Designing a minibinder against arsenate reductase

The target is arsenate reductase: MKIAFICIHNSCRSQMAEALCKKICKEVGLDLDVYSAGSDISKGINPKAIKILKQKYALDISSYKVKSFDSLPKDLDIVVGMGCGVACPNIEAKFHFDFGLEDPSDFEDKDFIKVVESLELKLKELLEKIIQGEL

The starting design is a minibinder of 77 residues: QRQTAEEVVLELLRAGLDSGRKRLFKALRRKAKRHDLKELFRALDRRGKKAKSDRTESFFWLARVALRKETKRRKRQ

The two are predicted to dock like this:
């Protein structure tokens, strides 16, 4: 099963979603192929995303790459938008979701962490559907 | 003798940590026949607050997923 997290820049929310999804899947033995990408890859990975994931989850994403939609496989099962609504490009997949998260790129640490906590909650709700065979 | 809900939850967690996700789900289905699911949810919540590691917390989350699945299964009867 192949899942992709997308946002415009692939610098923050979708990178964190990829990392957290991979972490949880590894911890519980869930076999998913996890990707992330963006439509405008002119920015690098957000330094605060690197900092906060290391502090909160002991996850190091400093070696992750910002990737365009061309990097995604053609046979995705699930595509998840981070909060772009109808502005998200139409990526072909069997199922589409939108987490509806605020863009935390310029937030102070405390507000950035609130978005990360919301992301983790929504991610677990989605993974529960996968585990229960609803997708 | 009958196990307490807390003893069942700890056994489920150990099954998951030692033997993985599928073993936890199998053990839950067996234990759910002899226990009130609401009591198991309450015991799980109390024990989850004491989780010492991310892996342990993920298995508490999985145990809640398994309980919700069993609740849905019973409602379809």
């Amino acid at each position: 099963m192949k899942i992709a997290f997308i946002c415009i820049h692939n610098s923050c929310r979708s990178q964190m979603a990829e990392a957290l999804c991979k972490k949880i899947c590894k911890e519980v033995g869930l076999d998913l192929d996890v990707y992330s990408a963006g439509s405008d890859i002119s920015k690098g990975i957000n330094p605060k995303a690197i900092k906060i994931l290391k502090q909160k989850y002991a996850l190091d994403i400093s070696s992750y790459k910002v990737k365009s939609f061309d990097s995604l496989p053609k046979d995705l099962d699930i595509v998840v938008g981070m909060g772009c609504g109808v502005a998200c490009p139409n990526i072909e997949a069997k199922f589409h979701f939108d987490f509806g998260l605020e863009d935390p790129s310029d937030f102070e640490d405390k507000d950035f962490i609130k978005v990360v906590e919301s992301l983790e909650l929504k991610l677990k709700e989605l993974l529960e559907k996968i585990i229960q065979g609803e997708l | 003798q009958r196990q307490t809900a807390e003893e069942v939850v700890l056994e489920l967690l150990r099954a998951g940590l030692d033997s993985g996700r599928k073993r936890l789900f199998k053990a839950l289905r067996r234990k759910a026949k002899r226990h009130d699911l609401k009591e198991l949810f309450r015991a799980l919540d109390r024990r989850g607050k004491k989780a010492k590691s991310d892996r342990t917390e993920s298995f508490f989350w999985l145990a809640r997923v398994a309980l919700r699945k069993e609740t849905k299964r019973r409602k379809r009867q």

The site spans two mostly helical stretches of the target, Lys23 to Leu30 and Glu120 to Glu134. Its Ile24, Val28, Leu127 and Ile131 offer a hydrophobic surface among polar neighbours, including Lys23, Glu27, Glu128, Gln132 and Glu134. The binder meets it mainly with helix 4, with some help from helix 2. All structures here are predicted, and each outcome comes from comparing computed interfaces, with nothing measured.

1. What happens when the binder takes Asp36Ser, Asp54Pro and Ala63Gly? The variant ranks lower than the starting design. In helix 4, Asp54 forms a salt bridge with target Lys23, which proline only grazes. Binder Phe59 and Trp61 also lose contact with target Val28 and Leu127, respectively. Positions 36 and 63 make no lasting contact, but glycine, like proline, may loosen the helix.

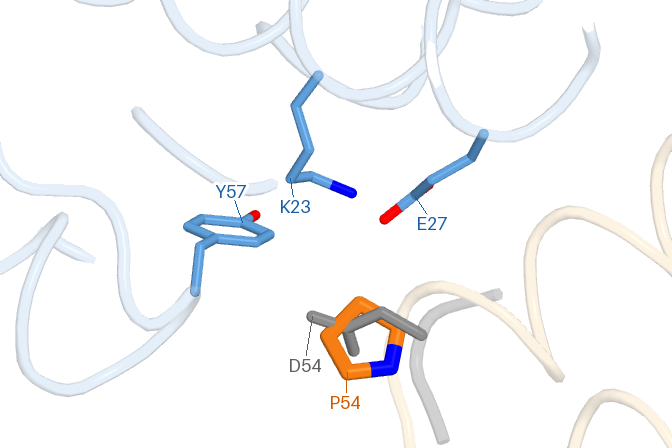
Asp54Pro is shown with target Lys23, Glu27 and Tyr57, the old side chain in gray, the new in orange and target residues in blue. These views use one predicted model apiece and draw its polar contacts as dashes; a bond that most other predictions lack is treated as absent in the text.

2. How do Arg55His, Leu62Asn and Arg68Ala fare in helix 4? A much weaker binder is expected, with no reliable placement on the target. Leu62 normally rests against target Val28, Arg68 pairs with target Glu128, and Arg55 brushes target Glu27. Losing a hydrophobic contact and a salt bridge together is a plausible cause.

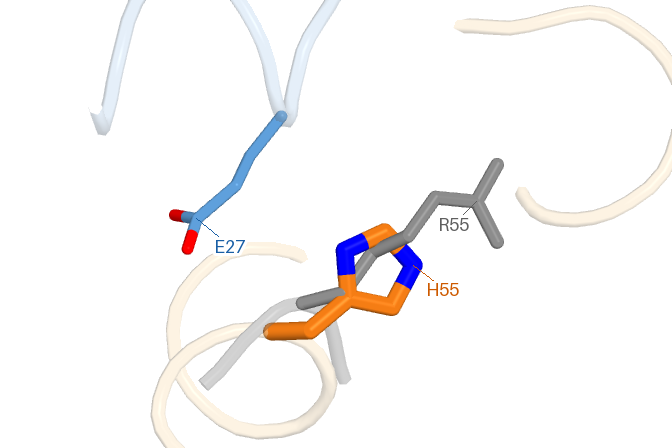
Arg55His is overlaid on the earlier design's pose beside target Glu27.

3. What if Asp54Pro comes with Arg21Gly in helix 2? This ranks lower. Position 21 only skims the target either way. The salt bridge to target Lys23 and the Phe59 contact with target Val28 again disappear, and new contacts from binder Val65 and Lys69 to target Ile131 apparently do not compensate. Proline is the shared suspect, though it is never tested alone.

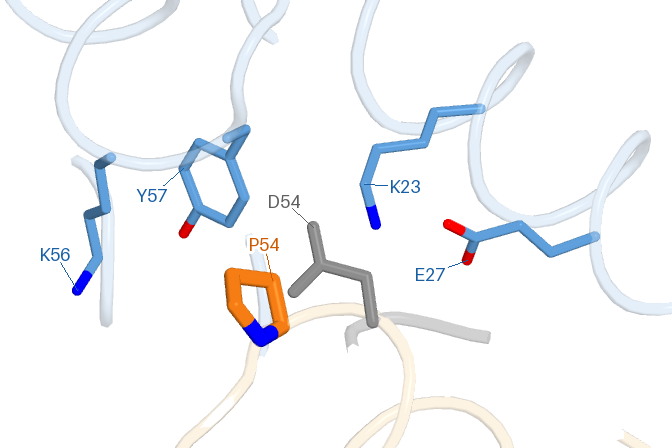
Asp54Pro appears with target Lys23, Glu27, Lys56 and Tyr57.

4. What comes of Arg21Asn with Arg55Asp? The variant ranks far lower, and its position on the target is uncertain. Both arginines make only marginal contact, so lost contacts explain little. Charge may matter, since two positive groups go and an acid arrives near target Glu27.

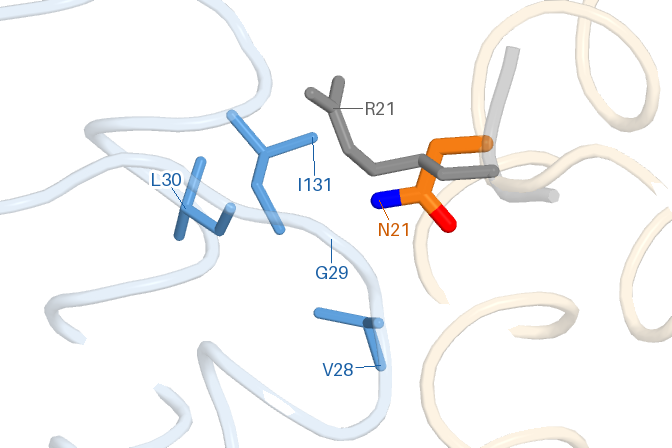
Arg21Asn is laid onto the earlier pose near target Val28, Gly29, Leu30 and Ile131.

5. How does helix 4 respond to Asp54Arg, Val65Asn and Lys69Gln? The result is expected to bind much more weakly and has no dependable pose. Arginine replaces the acidic partner of target Lys23 with a like charge. The other changes may disturb the packing of Val65 against target Glu128 and Gln132, and of Lys69 against that same glutamine.

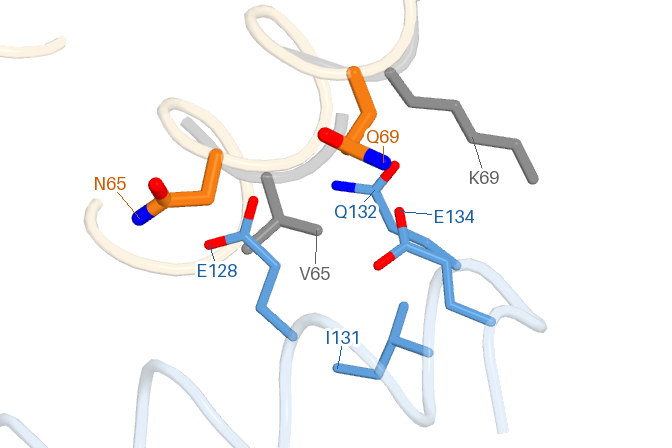
Val65Asn and Lys69Gln are superimposed on the earlier pose by target Glu128 and Gln132.

6. What do Phe25Tyr, Arg55Leu and Leu62Met do together? They rank far lower, with no convincing complex. Phe25 in helix 2 normally lies against target Ile131, and Leu62 against target Val28. An added hydroxyl and a more flexible chain may suit these hydrophobic spots poorly, while Leu55 removes a positive charge near target Glu27.

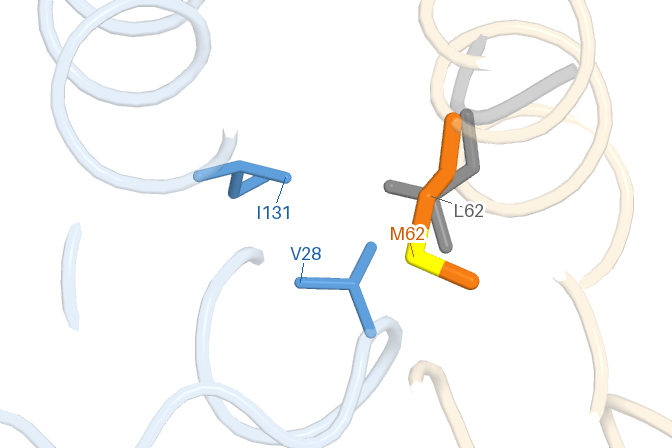
Leu62Met is shown with target Val28 and Ile131.

7. Where do Arg55Gln, Phe59Gln and Lys72Met leave the design? It ranks far lower and cannot be placed reliably. Glutamine puts a polar group where Phe59 covers target Val28, and methionine cannot keep Lys72's salt bridge to target Glu134. Either loss could contribute, as could neutralizing Arg55.

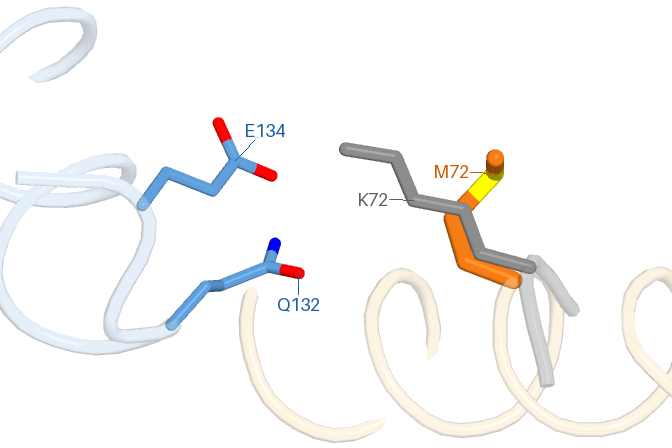
Lys72Met is overlaid on the earlier pose near target Gln132 and Glu134.

8. What about Phe25Tyr and Leu62Met with Arg55 left in place? This too is expected to be a much weaker binder, with an unresolved pose. The pair is therefore damaging without Arg55Leu. The fit against target Ile131 or Val28 seems sensitive even to conservative changes, though neither change can be singled out.

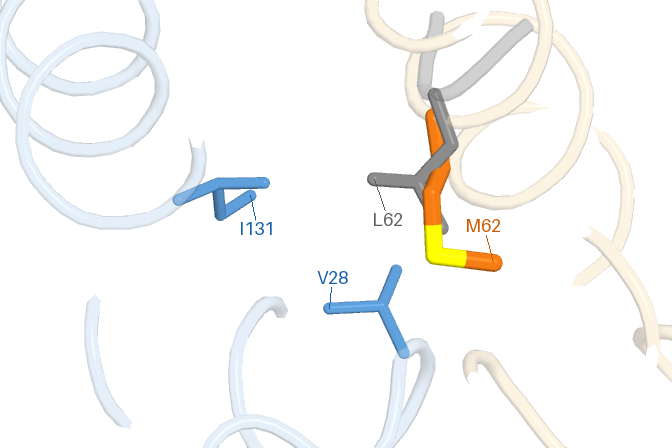
Leu62Met appears beside target Val28 and Ile131.

9. How do Thr4Ser, Phe25Ile and Asp54Ser compare with the starting design? They rank lower. Ser54 trades the salt bridge for hydrogen bonds to target Lys23 and Glu27, but the smaller Ile25 loses target Ile131. Binder Leu62 picks up that isoleucine, while Trp61 loses target Glu128. With loop position 4 outside the interface, the missing aromatic ring is a likely cost.

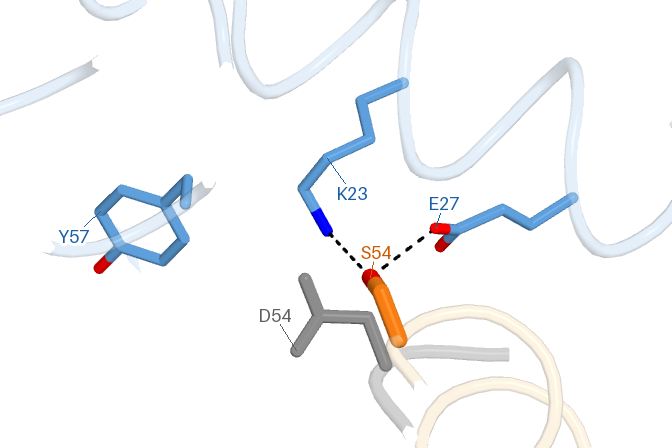
Asp54Ser is shown with target Lys23, Glu27 and Tyr57.

10. What follows from Phe59Trp and Val65Lys? Predicted binding is much weaker, and no clear pose emerges. Tryptophan may be too bulky where Phe59 meets target Val28. Lysine could in principle pair with target Glu128, but may not reproduce valine's compact fit against that residue and target Gln132.

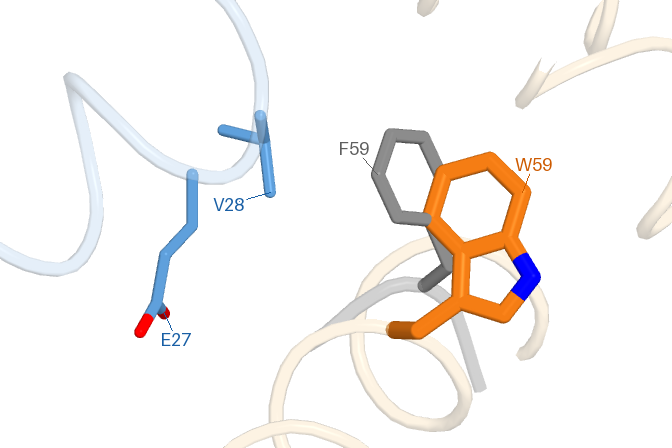
Phe59Trp is laid onto the earlier pose beside target Glu27 and Val28.

11. What is the effect of Gly48Ala, Asp54Ser and Phe59Leu? The variant ranks higher and becomes the best design so far, so all three changes carry forward. Ser54 hydrogen bonds to target Lys23 and Glu27, probably relieving the repulsion between Asp54 and that glutamate. Leu59 keeps the contact with target Val28, which Trp61 now also reaches, and Arg21 gains target Ile131. Ala48 makes no steady contact but may stabilize helix 3. The credit cannot be divided among them.

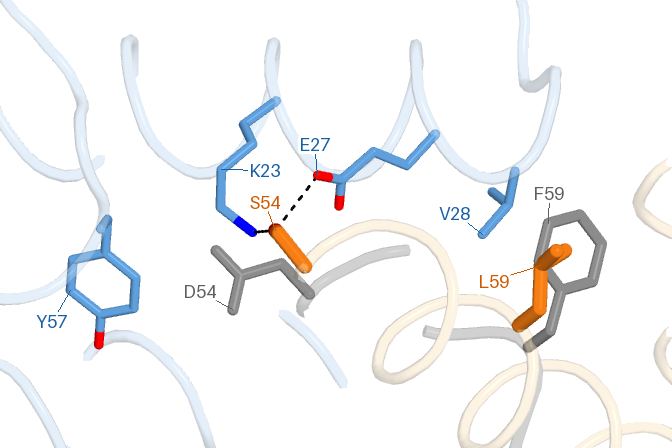
Asp54Ser and Phe59Leu appear with target Lys23, Glu27 and Val28.

12. How does this new design take Val65Ala and Lys69Leu? It ranks far lower, without a trustworthy pose. Val65 fits against target Glu128 and Gln132, with a backbone hydrogen bond to the latter, and Lys69 also lies along that glutamine. Alanine may fill too little space, and leucine may suit the polar surroundings poorly.

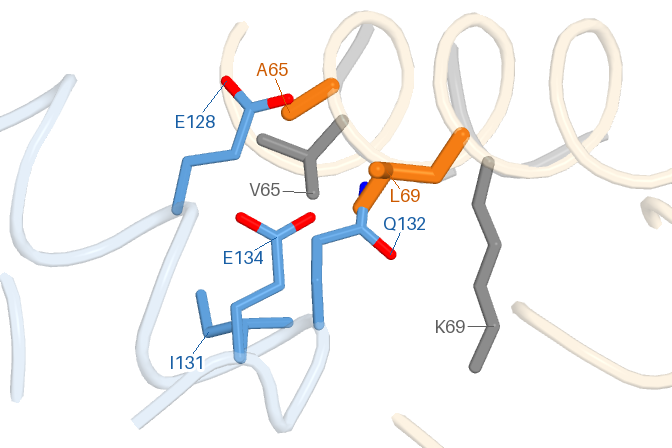
Val65Ala and Lys69Leu are superimposed on the earlier pose by target Glu128, Ile131 and Gln132.

13. What do Ala15Val, Glu39Ala and Ser53Asp bring? This variant is expected to be a stronger binder, and its changes are kept in the best design so far. The positions lie in helix 1, helix 3 and a loop, and none holds a target contact before or after. Arg21 even loses its packing against target Ile131, so the contacts do not explain the gain.

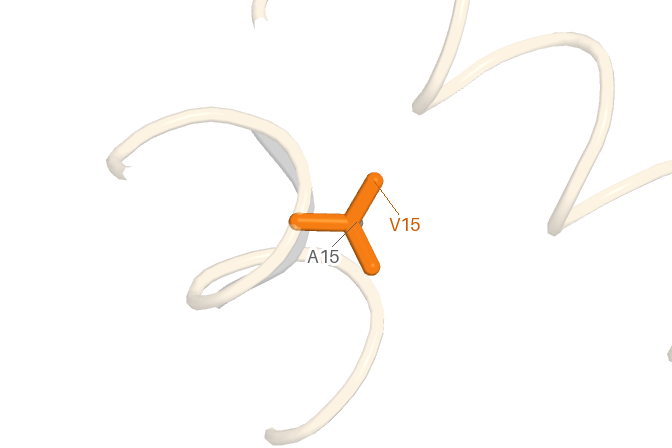
Ala15Val is shown with no target residue close enough to draw.

14. What happens with Arg55Leu, Val65Trp and Lys72Arg? The design ranks far lower and has no settled placement. Arg55 by now lies against target Glu27, where leucine offers no complementary charge. Tryptophan may crowd Val65's place beside target Glu128 and Gln132. Arginine keeps the charge that pairs with target Glu134, but alters its geometry.

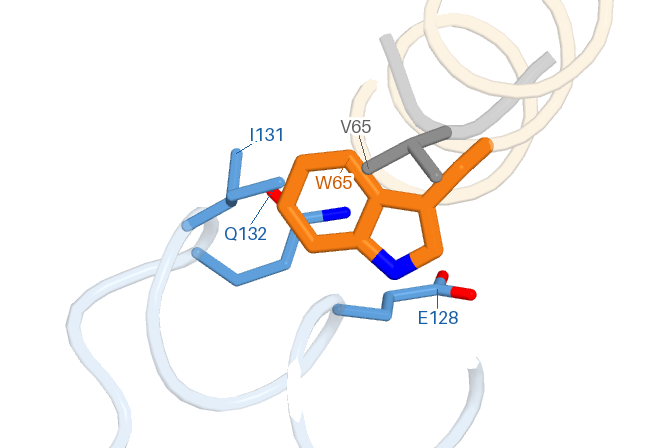
Val65Trp is overlaid on the earlier pose near target Glu128, Ile131 and Gln132.

15. How do Ser54Asp, Arg55Glu and Lys69Arg turn out? A much weaker binder is predicted. Asp54 touches target Lys23 but loses serine's hydrogen bonds, and Glu55 only grazes target Glu27, where arginine packed. Arg69 preserves the contact with target Gln132. Two acids near the target's Glu27 make repulsion a reasonable explanation.

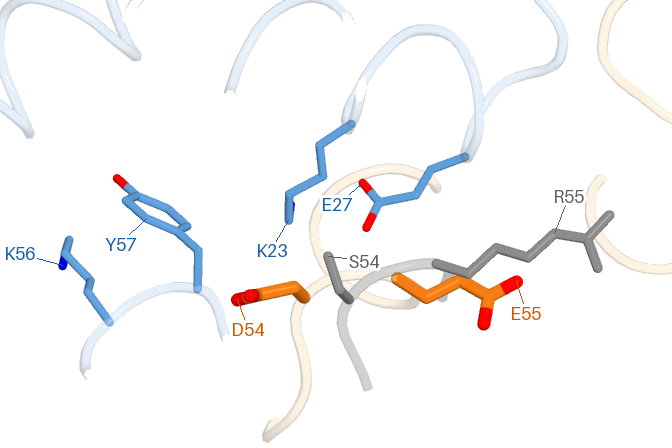
Ser54Asp and Arg55Glu appear with target Lys23, Glu27, Lys56 and Tyr57.

16. What if helix 2 receives Arg21Gly and Phe25His? The pair ranks far lower. Gly21 gains a hydrogen bond between its backbone and that of target Val28, where arginine made only light contact. However, the more polar His25 scarcely reaches target Ile131, again suggesting that phenylalanine's packing there matters.

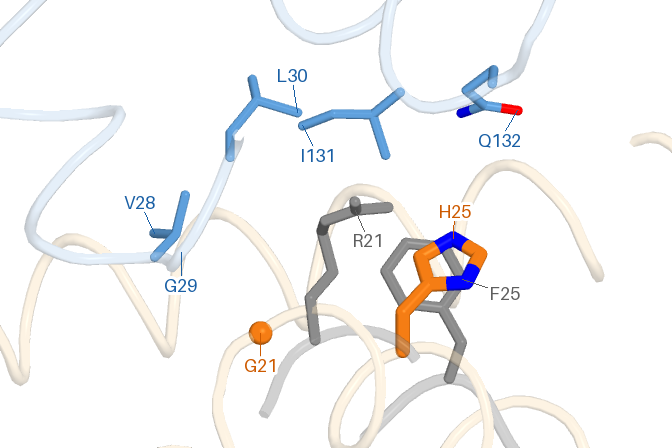
Arg21Gly and Phe25His are shown with target Val28, Gly29, Leu30 and Ile131.

17. Where do Ser54Glu, Arg68Tyr and Lys69Tyr lead? Binding is expected to be much weaker, and the pose is uncertain. Glutamate replaces serine's hydroxyl with an acid near target Glu27. Tyr68 cannot form arginine's salt bridge to target Glu128, and Tyr69 puts a rigid ring where lysine meets target Gln132. Any of these could contribute.

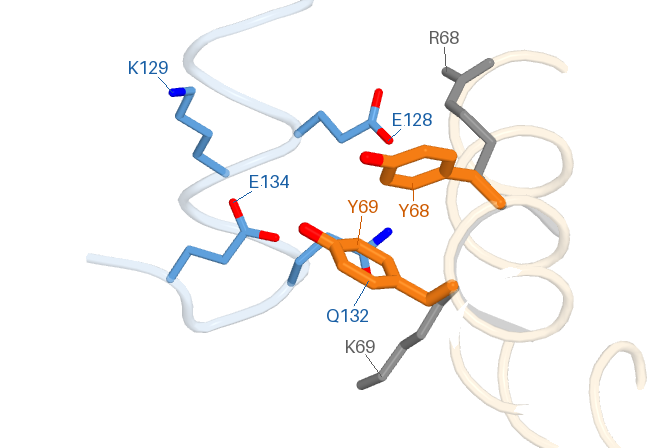
Arg68Tyr and Lys69Tyr are laid onto the earlier pose by target Glu128, Lys129, Gln132 and Glu134.

18. What results from Arg21Lys with Lys72Leu? The variant ranks lower. Lys21 skims target Val28, Gly29 and Leu30 much as arginine does. Leu72 loses the salt bridge to target Glu134 and finds no lasting contact in its place, making it the likelier cause.

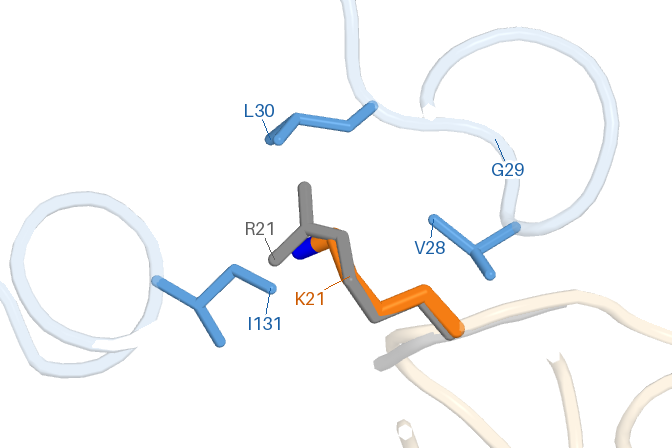
Arg21Lys appears near target Val28, Gly29, Leu30 and Ile131.

19. How do Leu12Val in helix 1 and Phe41Gly in helix 3 fare? The variant ranks higher, and both changes are kept. Neither position has a steady target contact before or after, so the contacts offer no explanation. The smaller side chains might alter how the binder's own helices settle together.

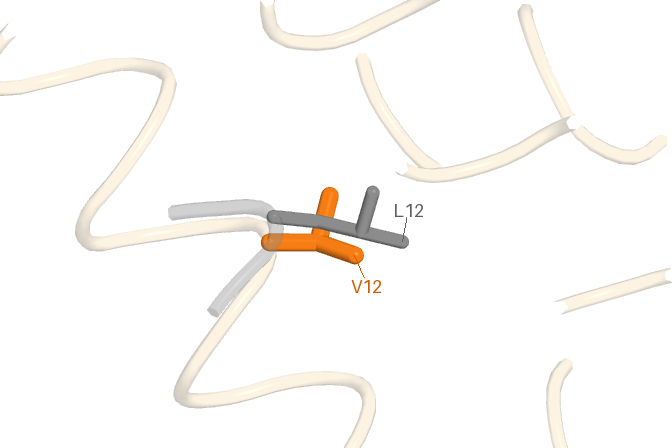
Leu12Val is shown with no target residue within drawing range.

The best design overall combines Leu12Val, Ala15Val, Glu39Ala, Phe41Gly, Gly48Ala, Ser53Asp, Asp54Ser and Phe59Leu. It ranks far higher than the start, and its interface is predicted with confidence.

Its sequence is: QRQTAEEVVLEVLRVGLDSGRKRLFKALRRKAKRHDLKALGRALDRRAKKAKDSRTESLFWLARVALRKETKRRKRQ

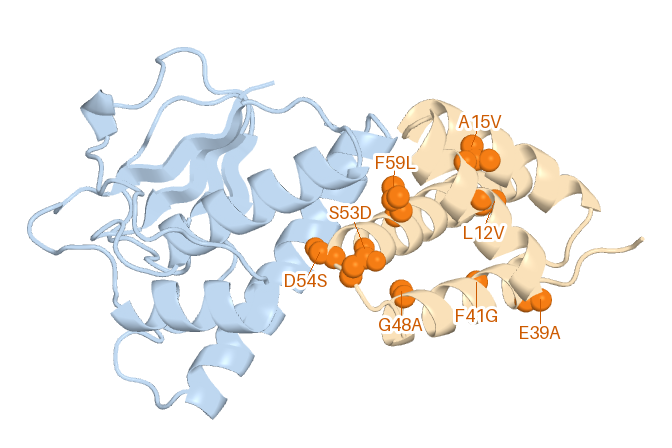
The final complex shows the target in pale blue and the binder in pale orange, with side chains that differ from the start as orange spheres.

Against this target, the predictions favor a helix with a closely fitted hydrophobic centre. Binder Trp61, which is never varied, lies against target Ile24, Val28, Lys124, Leu127, Glu128 and Ile131. Leucines at binder positions 59 and 62 cover target Val28, a compact Val65 meets target Glu128 and Gln132, and Phe25 reaches from helix 2 to target Ile131.

Around that centre, they favor polar side chains that complement the target. A small, neutral Ser54 bonds to both target Lys23 and Glu27. Binder Arg55, Arg68 and Lys72 face target Glu27, Glu128 and Glu134, respectively, while Lys69 rests on target Gln132 and Arg21 bonds to the backbone of target Gly29.

The predictions disfavor variants with proline at binder position 54, added acids near target Glu27, lost salt bridges at 68 or 72, or replacements for Phe25, Leu62 or Val65. Positions outside the interface are worth exploring, since most of the retained changes lie there. Because every variant combines changes, these preferences for individual positions remain inferences.